The starting design is a 70-residue minibinder modelled against a 6-pyruvoyl tetrahydropterin synthase family protein from Bacteroidota.

Target sequence: MHKTAIIRCEHFNVAHKLRNKNWDNEKNRTIFGECNSPNYHWHNYDLEVKTIGFCDPETGYVIDTKNLSSLIKDKILDRFDYKNLNLDIAQFVELNPTAENIAMVIYKILRAELEEHLKLKITLRNSKKLCRISAQLMHPISKKKDVT

Starting binder sequence: GYFRIFIFDEDNKIEAYLFFEDDDPDNGVTYVFIDNKIRFKLRNGKIIGTAGDFSEDDEDEILELAEEAL

A model of the two together, with the target as the first chain:
């Protein structure tokens, strides 16, 4: 039985800003810098959704690729793309929408929809950061990556 | 969007790497591997490259991605 890794790659754009409500404006600006400006900022993210498993003997698939892409579109892209994370997404009312937290939220949404036997890994990248989530272990990747 | 797919044998060695995009699925490519070397490159069911057509750097890039995929 052959192990297969299926990676769906998507791109989306969001607005957000970072703020700790317990800090004054000066500390927020010092800690978060440009991410704490008075206006919301747009960020481009590349999303990788990786599923790992063994082919179903009846179908020959680990997961149907069209079902995976539709799931990501319906649960992530349609909810996040061109939205303001602080204002439009309930999970970010109390949670700063850092790249790490965005990746964690995406993981939790998709984990709830995917078969438990499939291993799930999320990689989220913007121009400054690469974040990876697997079984709620997060490993910020500050180093080279991607040759594809 | 697009897909990257890695298929591994029982020893976790790559057997195939597939890449295809939603907008151009017929131009997707498949790399077939034997012993960590590209044996064939296929597009639309046709062989478009064979062993010897690929640099070691090209092969190493895919092998590194496969290692990260596990």
């Amino acid at each position: 039985m052959h192990k297969t890794a299926i990676i769906r790659c998507e791109h989306f754009n969001v607005a957000h800003k970072l703020r700790n409500k317990n800090w004054d404006n000066e500390k927020n600006r010092t800690i978060f810098g440009e991410c704490n400006s008075p206006n919301y900022h747009w960020h481009n993210y590349d999303l990788e959704v990786k599923t790992i498993g063994f082919c179903d003997p009846e179908t020959g698939y680990v997961i149907d690729t069209k079902n995976l892409s539709s799931l990501i579109k319906d649960k992530i892209l349609d909810r996040f793309d061109y939205k303001n994370l602080n204002l439009d997404i309930a999970q970010f009312v109390e949670l700063n929408p850092t790249a790490e937290n965005i990746a964690m939220v995406i993981y939790k949404i998709l984990r709830a929809e995917l078969e438990e036997h499939l291993k799930l890994k999320i990689t989220l990248r913007n121009s400054k950061k690469l974040c990876r989530i697997s079984a709620q272990l997060m490993h910020p990747i500050s180093k080279k990556k991607d040759v594809t | 969007g697009y897909f990257r797919i890695f298929i591994f044998d029982e020893d976790n060695k790559i057997e195939a790497y597939l890449f295809f995009e939603d907008d151009d699925p017929d131009n997707g490519v498949t790399y077939v591997f034997i012993d960590n070397k590209i044996r064939f490159k296929l597009r639309n069911g046709k062989i478009i490259g064979t062993a010897g057509d690929f640099s070691e750097d090209d092969e190493d890039e895919i092998l590194e991605l496969a290692e990260e995929a596990l």

The binder lays its first strand alongside a strand near the target's N terminus, extending the sheet. Binder Y2, R4, F6 and F8 pair through backbone hydrogen bonds with target C9, I7, A5 and K3, respectively. Binder F3 rests against target I6 and R8 and reaches T65 and S69 on a target helix. Salt bridges join binder R4 to target E48, binder D22 to target R8, and binder E68 to target R132.

All structures here, and the effects of all substitutions, are computational predictions rather than measurements. Each variant is compared with the parent, the best design so far, and its substitutions are kept only if it becomes the new parent.

## Variant 1: E61→V

E61→V is strongly disfavored by the calculation. Binder E61 lies in the helix and has no lasting contact with the target, yet the variant cannot be placed with confidence. The contacts do not explain this. Valine is a poorer helix former than glutamate, so the cost may lie in the binder's own fold.

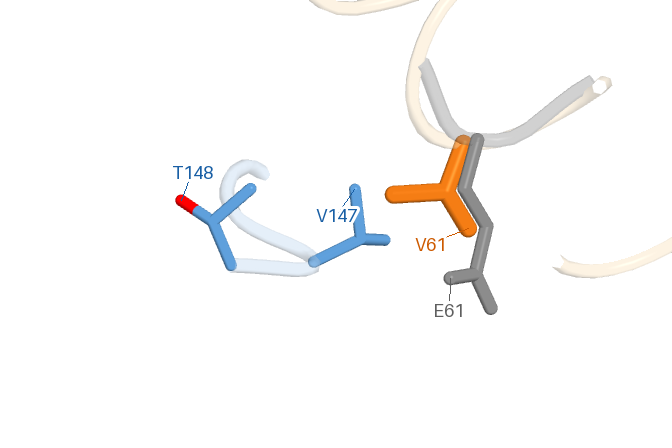
E61→V overlaid on the parent's pose near target V147 and T148, with the old side chain gray, the new one orange and target residues blue. Only one of the repeated predictions is pictured each time, with dashes for its possible hydrogen bonds; the discussion ignores those that don't recur across predictions.

## Variant 2: D22→K/E68→D

D22→K/E68→D comes out far behind in the prediction, and no reliable pose emerges. In the parent, binder loop residue D22 pairs with target R8, though it also lies near the like charge of target E10. Binder E68, in the helix, forms a backbone hydrogen bond to target K50 as well as its salt bridge. Lysine could repel target R8 and the shorter aspartate could fall short of target R132, but their effects cannot be separated.

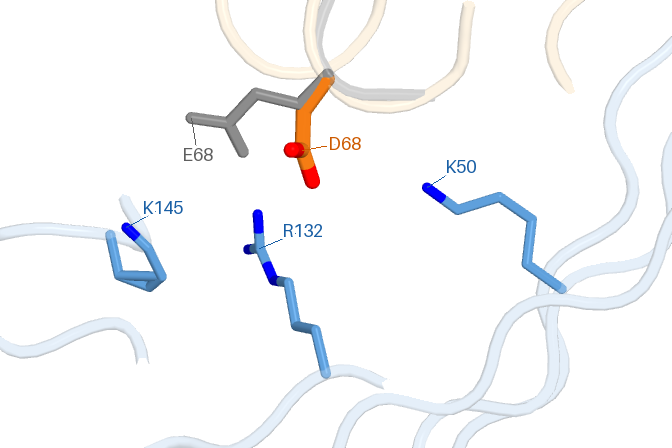
E68→D overlaid on the parent's pose beside target K50, R132 and K145.

## Variant 3: L65→V/E68→N

L65→V/E68→N is computed to be highly unfavorable, leaving the binding mode uncertain. Binder L65 has no persistent target contact, while asparagine at 68 removes the charge that paired with target R132. Both new residues also suit a helix less well than those they replace, so either substitution could be responsible.

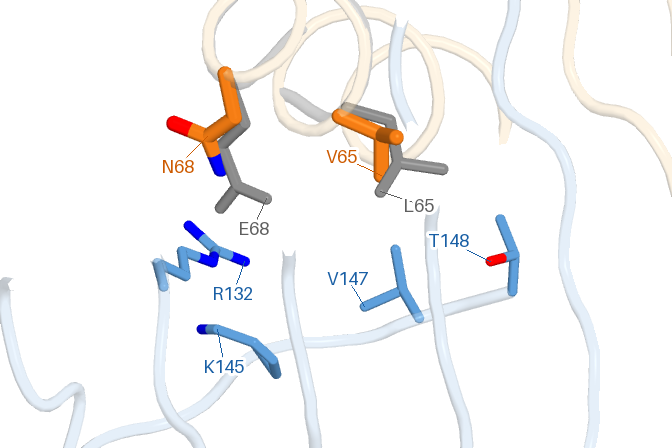
L65→V/E68→N overlaid on the parent's pose near target R132, K145, V147 and T148.

## Variant 4: I34→K

I34→K is predicted to improve binding, and the variant becomes the parent. Neither side chain at this position in the binder's third strand holds a contact with the target. The changes appear elsewhere: binder F20 now packs against target T65, and binder D23 takes over the salt bridge to target R8 and hydrogen-bonds to target S69. Binder D22 gives up that bridge and no longer crowds target E10. The benefit seems to be indirect, perhaps from a better-seated loop.

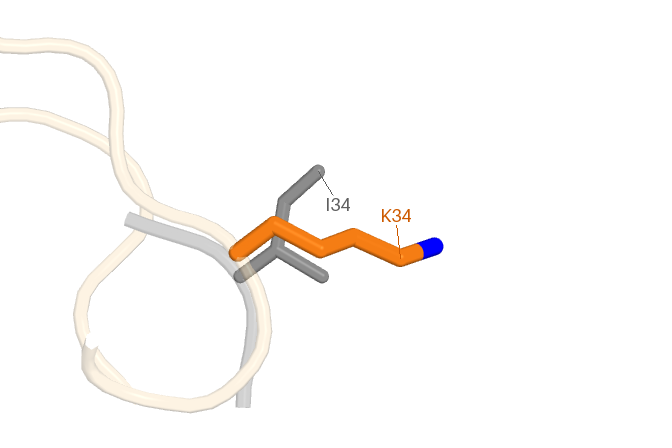
I34→K, with no target residue near enough to be drawn.

## Variant 5: Y2→S

The calculation heavily disfavors Y2→S and finds no dependable pose. Binder Y2 sits at one end of the paired strand, where it both hydrogen-bonds to the backbone of target C9 and packs against that residue. Serine could make the same backbone bond, so the result suggests that the ring matters, through its packing or its preference for a strand.

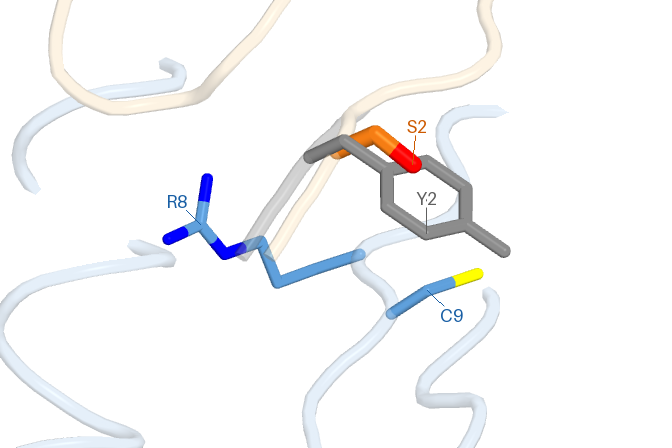
Y2→S overlaid on the parent's pose beside target R8 and C9.

## Variant 6: E10→L/D23→R

E10→L/D23→R is predicted to impair binding severely, and the complex is no longer modelled with confidence. Of these loop residues, binder E10 only grazes target M1, whereas binder D23 pairs with target R8, packs against K66 and hydrogen-bonds to S69. Arginine would bring positive charge to an already positive patch. That is the likelier cause, although it is not tested alone.

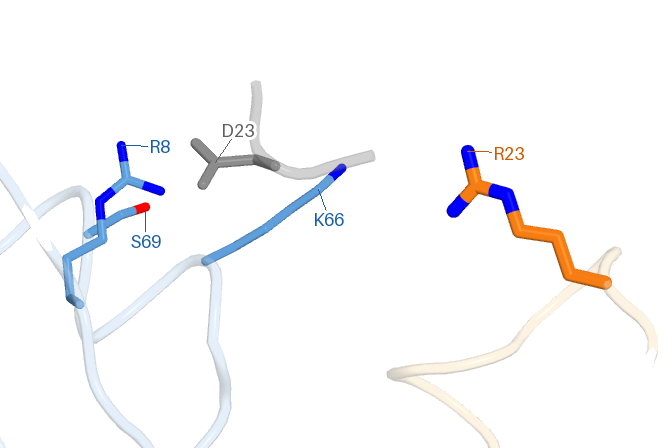
D23→R overlaid on the parent's pose near target R8, K66 and S69.

## Variant 7: Y2→R/E15→T

Y2→R/E15→T falls far behind the parent in the prediction, with no trustworthy placement. The variant removes both the ring that lies against target C9 and the second-strand glutamate that hydrogen-bonds to target H2. The result agrees with a need for the ring at binder position 2, but threonine at 15 may share the blame.

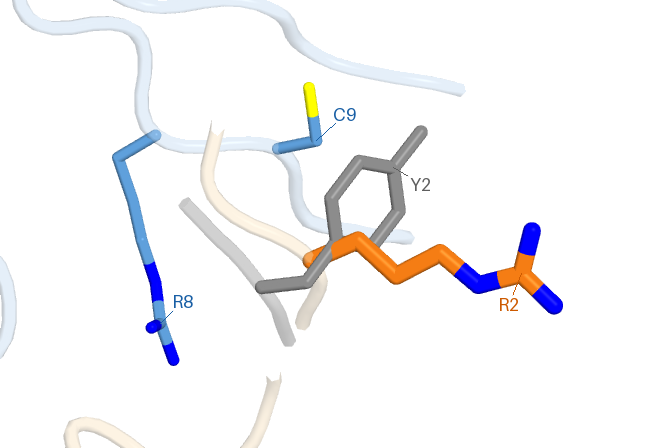
Y2→R overlaid on the parent's pose beside target R8 and C9.

## Variant 8: I5→F

I5→F is computed to be very unfavorable. Binder I5, in the paired strand, packs against target I6. Phenylalanine keeps that contact and reaches target T65, while binder F20 loses its own contact with T65. A salt bridge between binder E68 and target R132 reappears, without rescuing the variant. The larger ring may crowd F20 aside, so that a new contact comes at the expense of better packing.

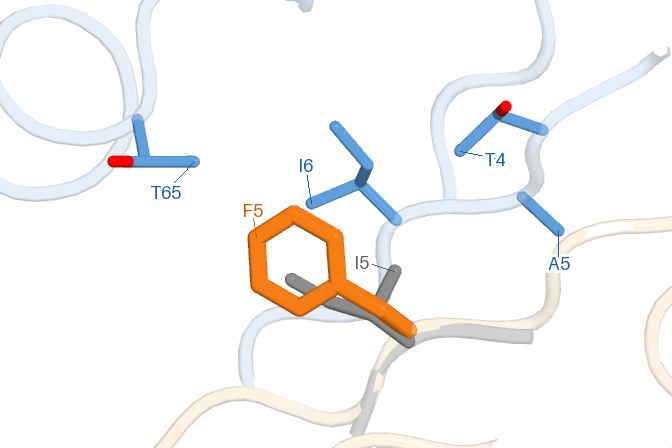
I5→F with target T4, A5, I6 and T65.

## Variant 9: F8→Y

F8→Y is predicted to impair binding greatly, and its pose is unresolved. Binder F8 secures the other end of the paired strand through backbone hydrogen bonds to target H2 and K3. Tyrosine adds only a hydroxyl group, and backbone contacts do not account for so large an effect. Possibly the ring occupies a space that cannot accept a polar tip.

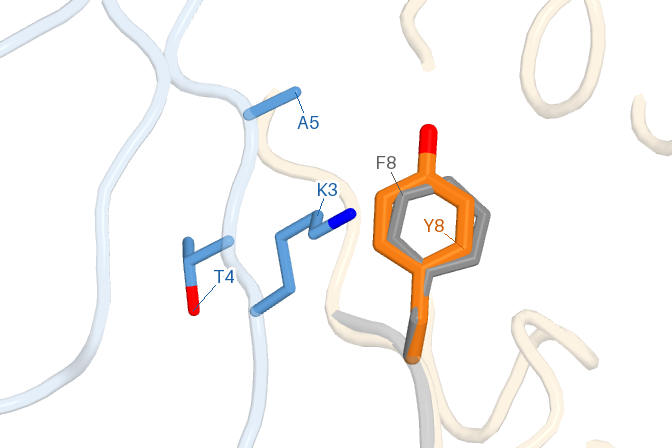
F8→Y overlaid on the parent's pose beside target K3, T4 and A5.

## Variant 10: F3→V/L70→E

F3→V/L70→E comes out behind in the prediction. Binder F3 spans target I6, R8, T65 and S69, but the smaller valine reaches only R8. At the binder's C terminus, glutamate keeps the backbone hydrogen bond to target K121 and loses the leucine's packing against target K3. Binder N12 gains a hydrogen bond to that lysine, which apparently does not make up for the packing lost at both sites.

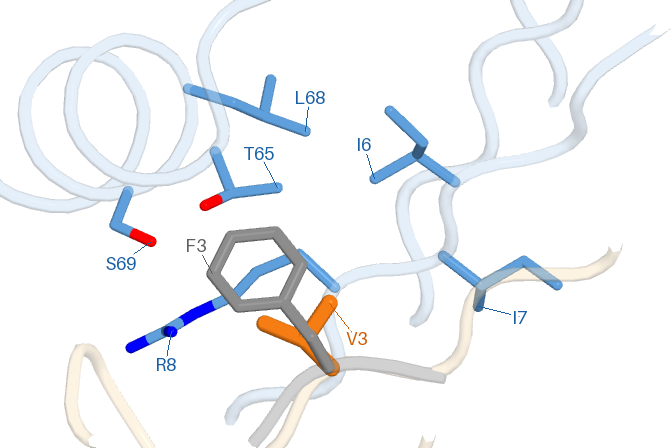
F3→V with target I6, I7, R8, T65, L68 and S69.

## Variant 11: R4→K/N12→D

R4→K/N12→D is favored by the calculation, and both substitutions are carried forward. Lysine at binder position 4 preserves the backbone pairing with target I7 and the salt bridge to target E48, and it also packs against I7. In the binder loop, N12 only brushes target K3, whereas aspartate forms a salt bridge with it. Each new side chain complements its neighbors, so either or both may supply the gain.

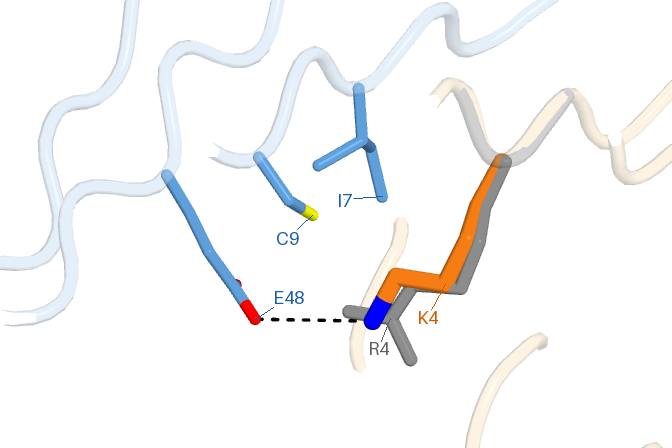
R4→K with target I7, C9 and E48.

## Variant 12: D11→N/P25→M

D11→N/P25→M comes out ahead in the prediction and becomes the parent. Neither original loop residue has a stable target contact. Asparagine adds none, and methionine touches target T65 only lightly. Nearby, binder D22 gains a backbone hydrogen bond to target R8, and binder D23 packs against target K66. Replacing proline may let this loop settle against the target, though a contribution from N11 cannot be excluded.

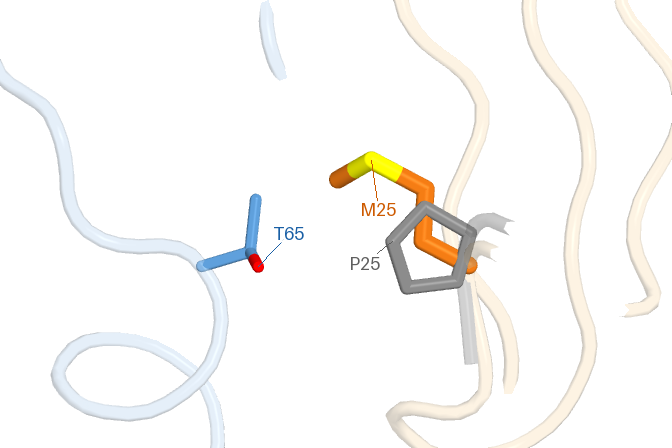
P25→M beside target T65.

## Variant 13: E15→L

E15→L is computed to be unfavorable. Binder E15 hydrogen-bonds to target H2, whereas leucine can only pack against it, as binder I7 now also does. Backbone hydrogen bonds from binder F8 to target H2 and from binder D22 to target R8 disappear, along with the packing of binder L70 on target K3. The histidine appears to be better served by a polar partner.

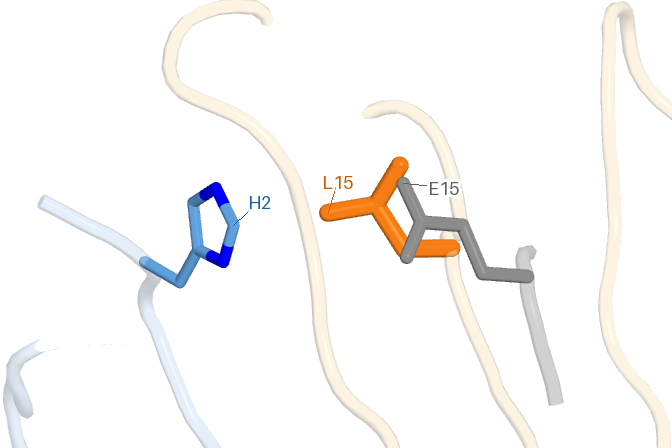
E15→L beside target H2.

## Variant 14: N44→R/T50→E

N44→R/T50→E leaves predicted binding essentially unchanged, and the parent is retained. Binder position 44 lies in a loop and position 50 in the fifth strand. Neither engages the target before or after substitution, which probably explains why the new charges are tolerated.

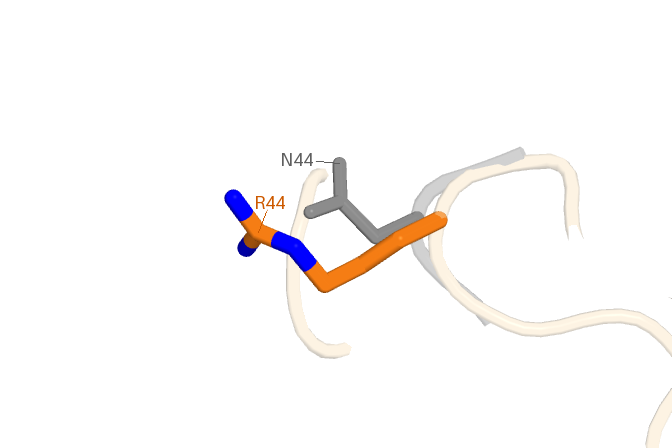
N44→R, with no target residue close enough to be shown.

## Variant 15: E68→R

E68→R is strongly disfavored by the calculation. The pose shifts, the backbone hydrogen bond from binder position 68 to target K50 is lost, and arginine finds no lasting partner. Binder F8 also loses its bond to target H2. Positive charge near target K50 and R132 may push the helix away. Since the earlier variant with aspartate also fell behind, albeit with a second substitution, negative charge alone may not suffice.

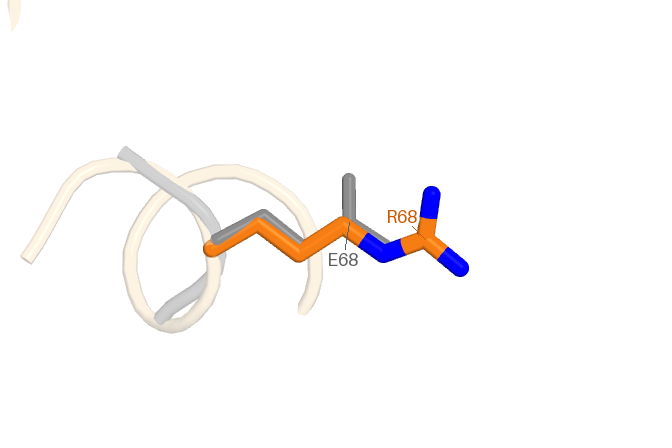
E68→R with the parent binder overlaid on the variant's pose, and no target residue near enough to be drawn.

## Variant 16: K13→E/D53→E

K13→E/D53→E is computed to be about neutral and is not kept. Both binder positions lie in loops, without steady target contacts in either design. The backbone hydrogen bond from binder D22 to target R8 is lost, suggesting that this bond contributes little by itself.

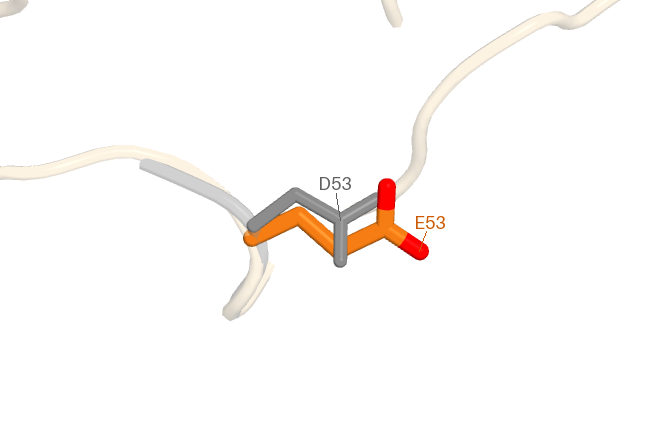
D53→E with the parent binder overlaid on the variant's pose, and no target residue within drawing range.

## Variant 17: E15→F

E15→F is predicted to impair binding. The hydrogen bond to target H2 is lost, and phenylalanine establishes no contact in its place. Together with the leucine result, this suggests that hydrophobic bulk at binder position 15 cannot replace the glutamate's polar interaction.

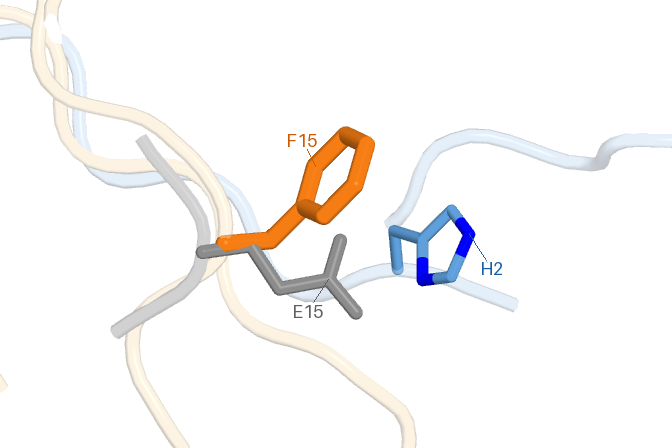
E15→F beside target H2.

## The resulting design and its interface

The best design overall is variant 12, which carries R4→K/D11→N/N12→D/P25→M/I34→K. It comes out far ahead of the starting design in the prediction, and its interface is modelled with confidence.

Final binder sequence: GYFKIFIFDENDKIEAYLFFEDDDMDNGVTYVFKDNKIRFKLRNGKIIGTAGDFSEDDEDEILELAEEAL

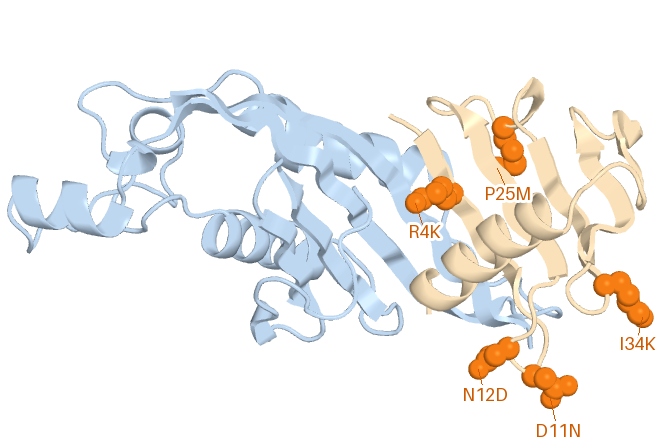
The whole final complex, with the target pale blue, the binder pale orange and the side chains that differ from the start as orange spheres.

The predictions favor a binder that pairs a strand with target residues 3 to 9 and surrounds that pairing with well-fitted side chains. On this strand they favor tyrosine at binder position 2 against target C9, a large aromatic residue at 3 reaching the target helix, isoleucine at 5, and phenylalanine at 8. Binder F6 packs against target I7, and binder F20 against target T65.

Around this core, the favored designs match the target's polar groups. Binder K4 meets target E48, binder D12 meets target K3, binder E15 meets target H2, and binder D23 meets target R8 and S69. Glutamate is preferred at binder position 68, where the C-terminal stretch makes backbone hydrogen bonds to target K50 and K121.

The calculations argue against positive charge at binder position 68 and, less certainly, at 22 and 23. They also disfavor smaller side chains at 2 and probably 3, extra bulk at 5, a hydroxyl at 8, and hydrophobic residues at 15. Positions without target contacts still call for care, since lysine at 34 is predicted to help and valine at 61 to do considerable harm.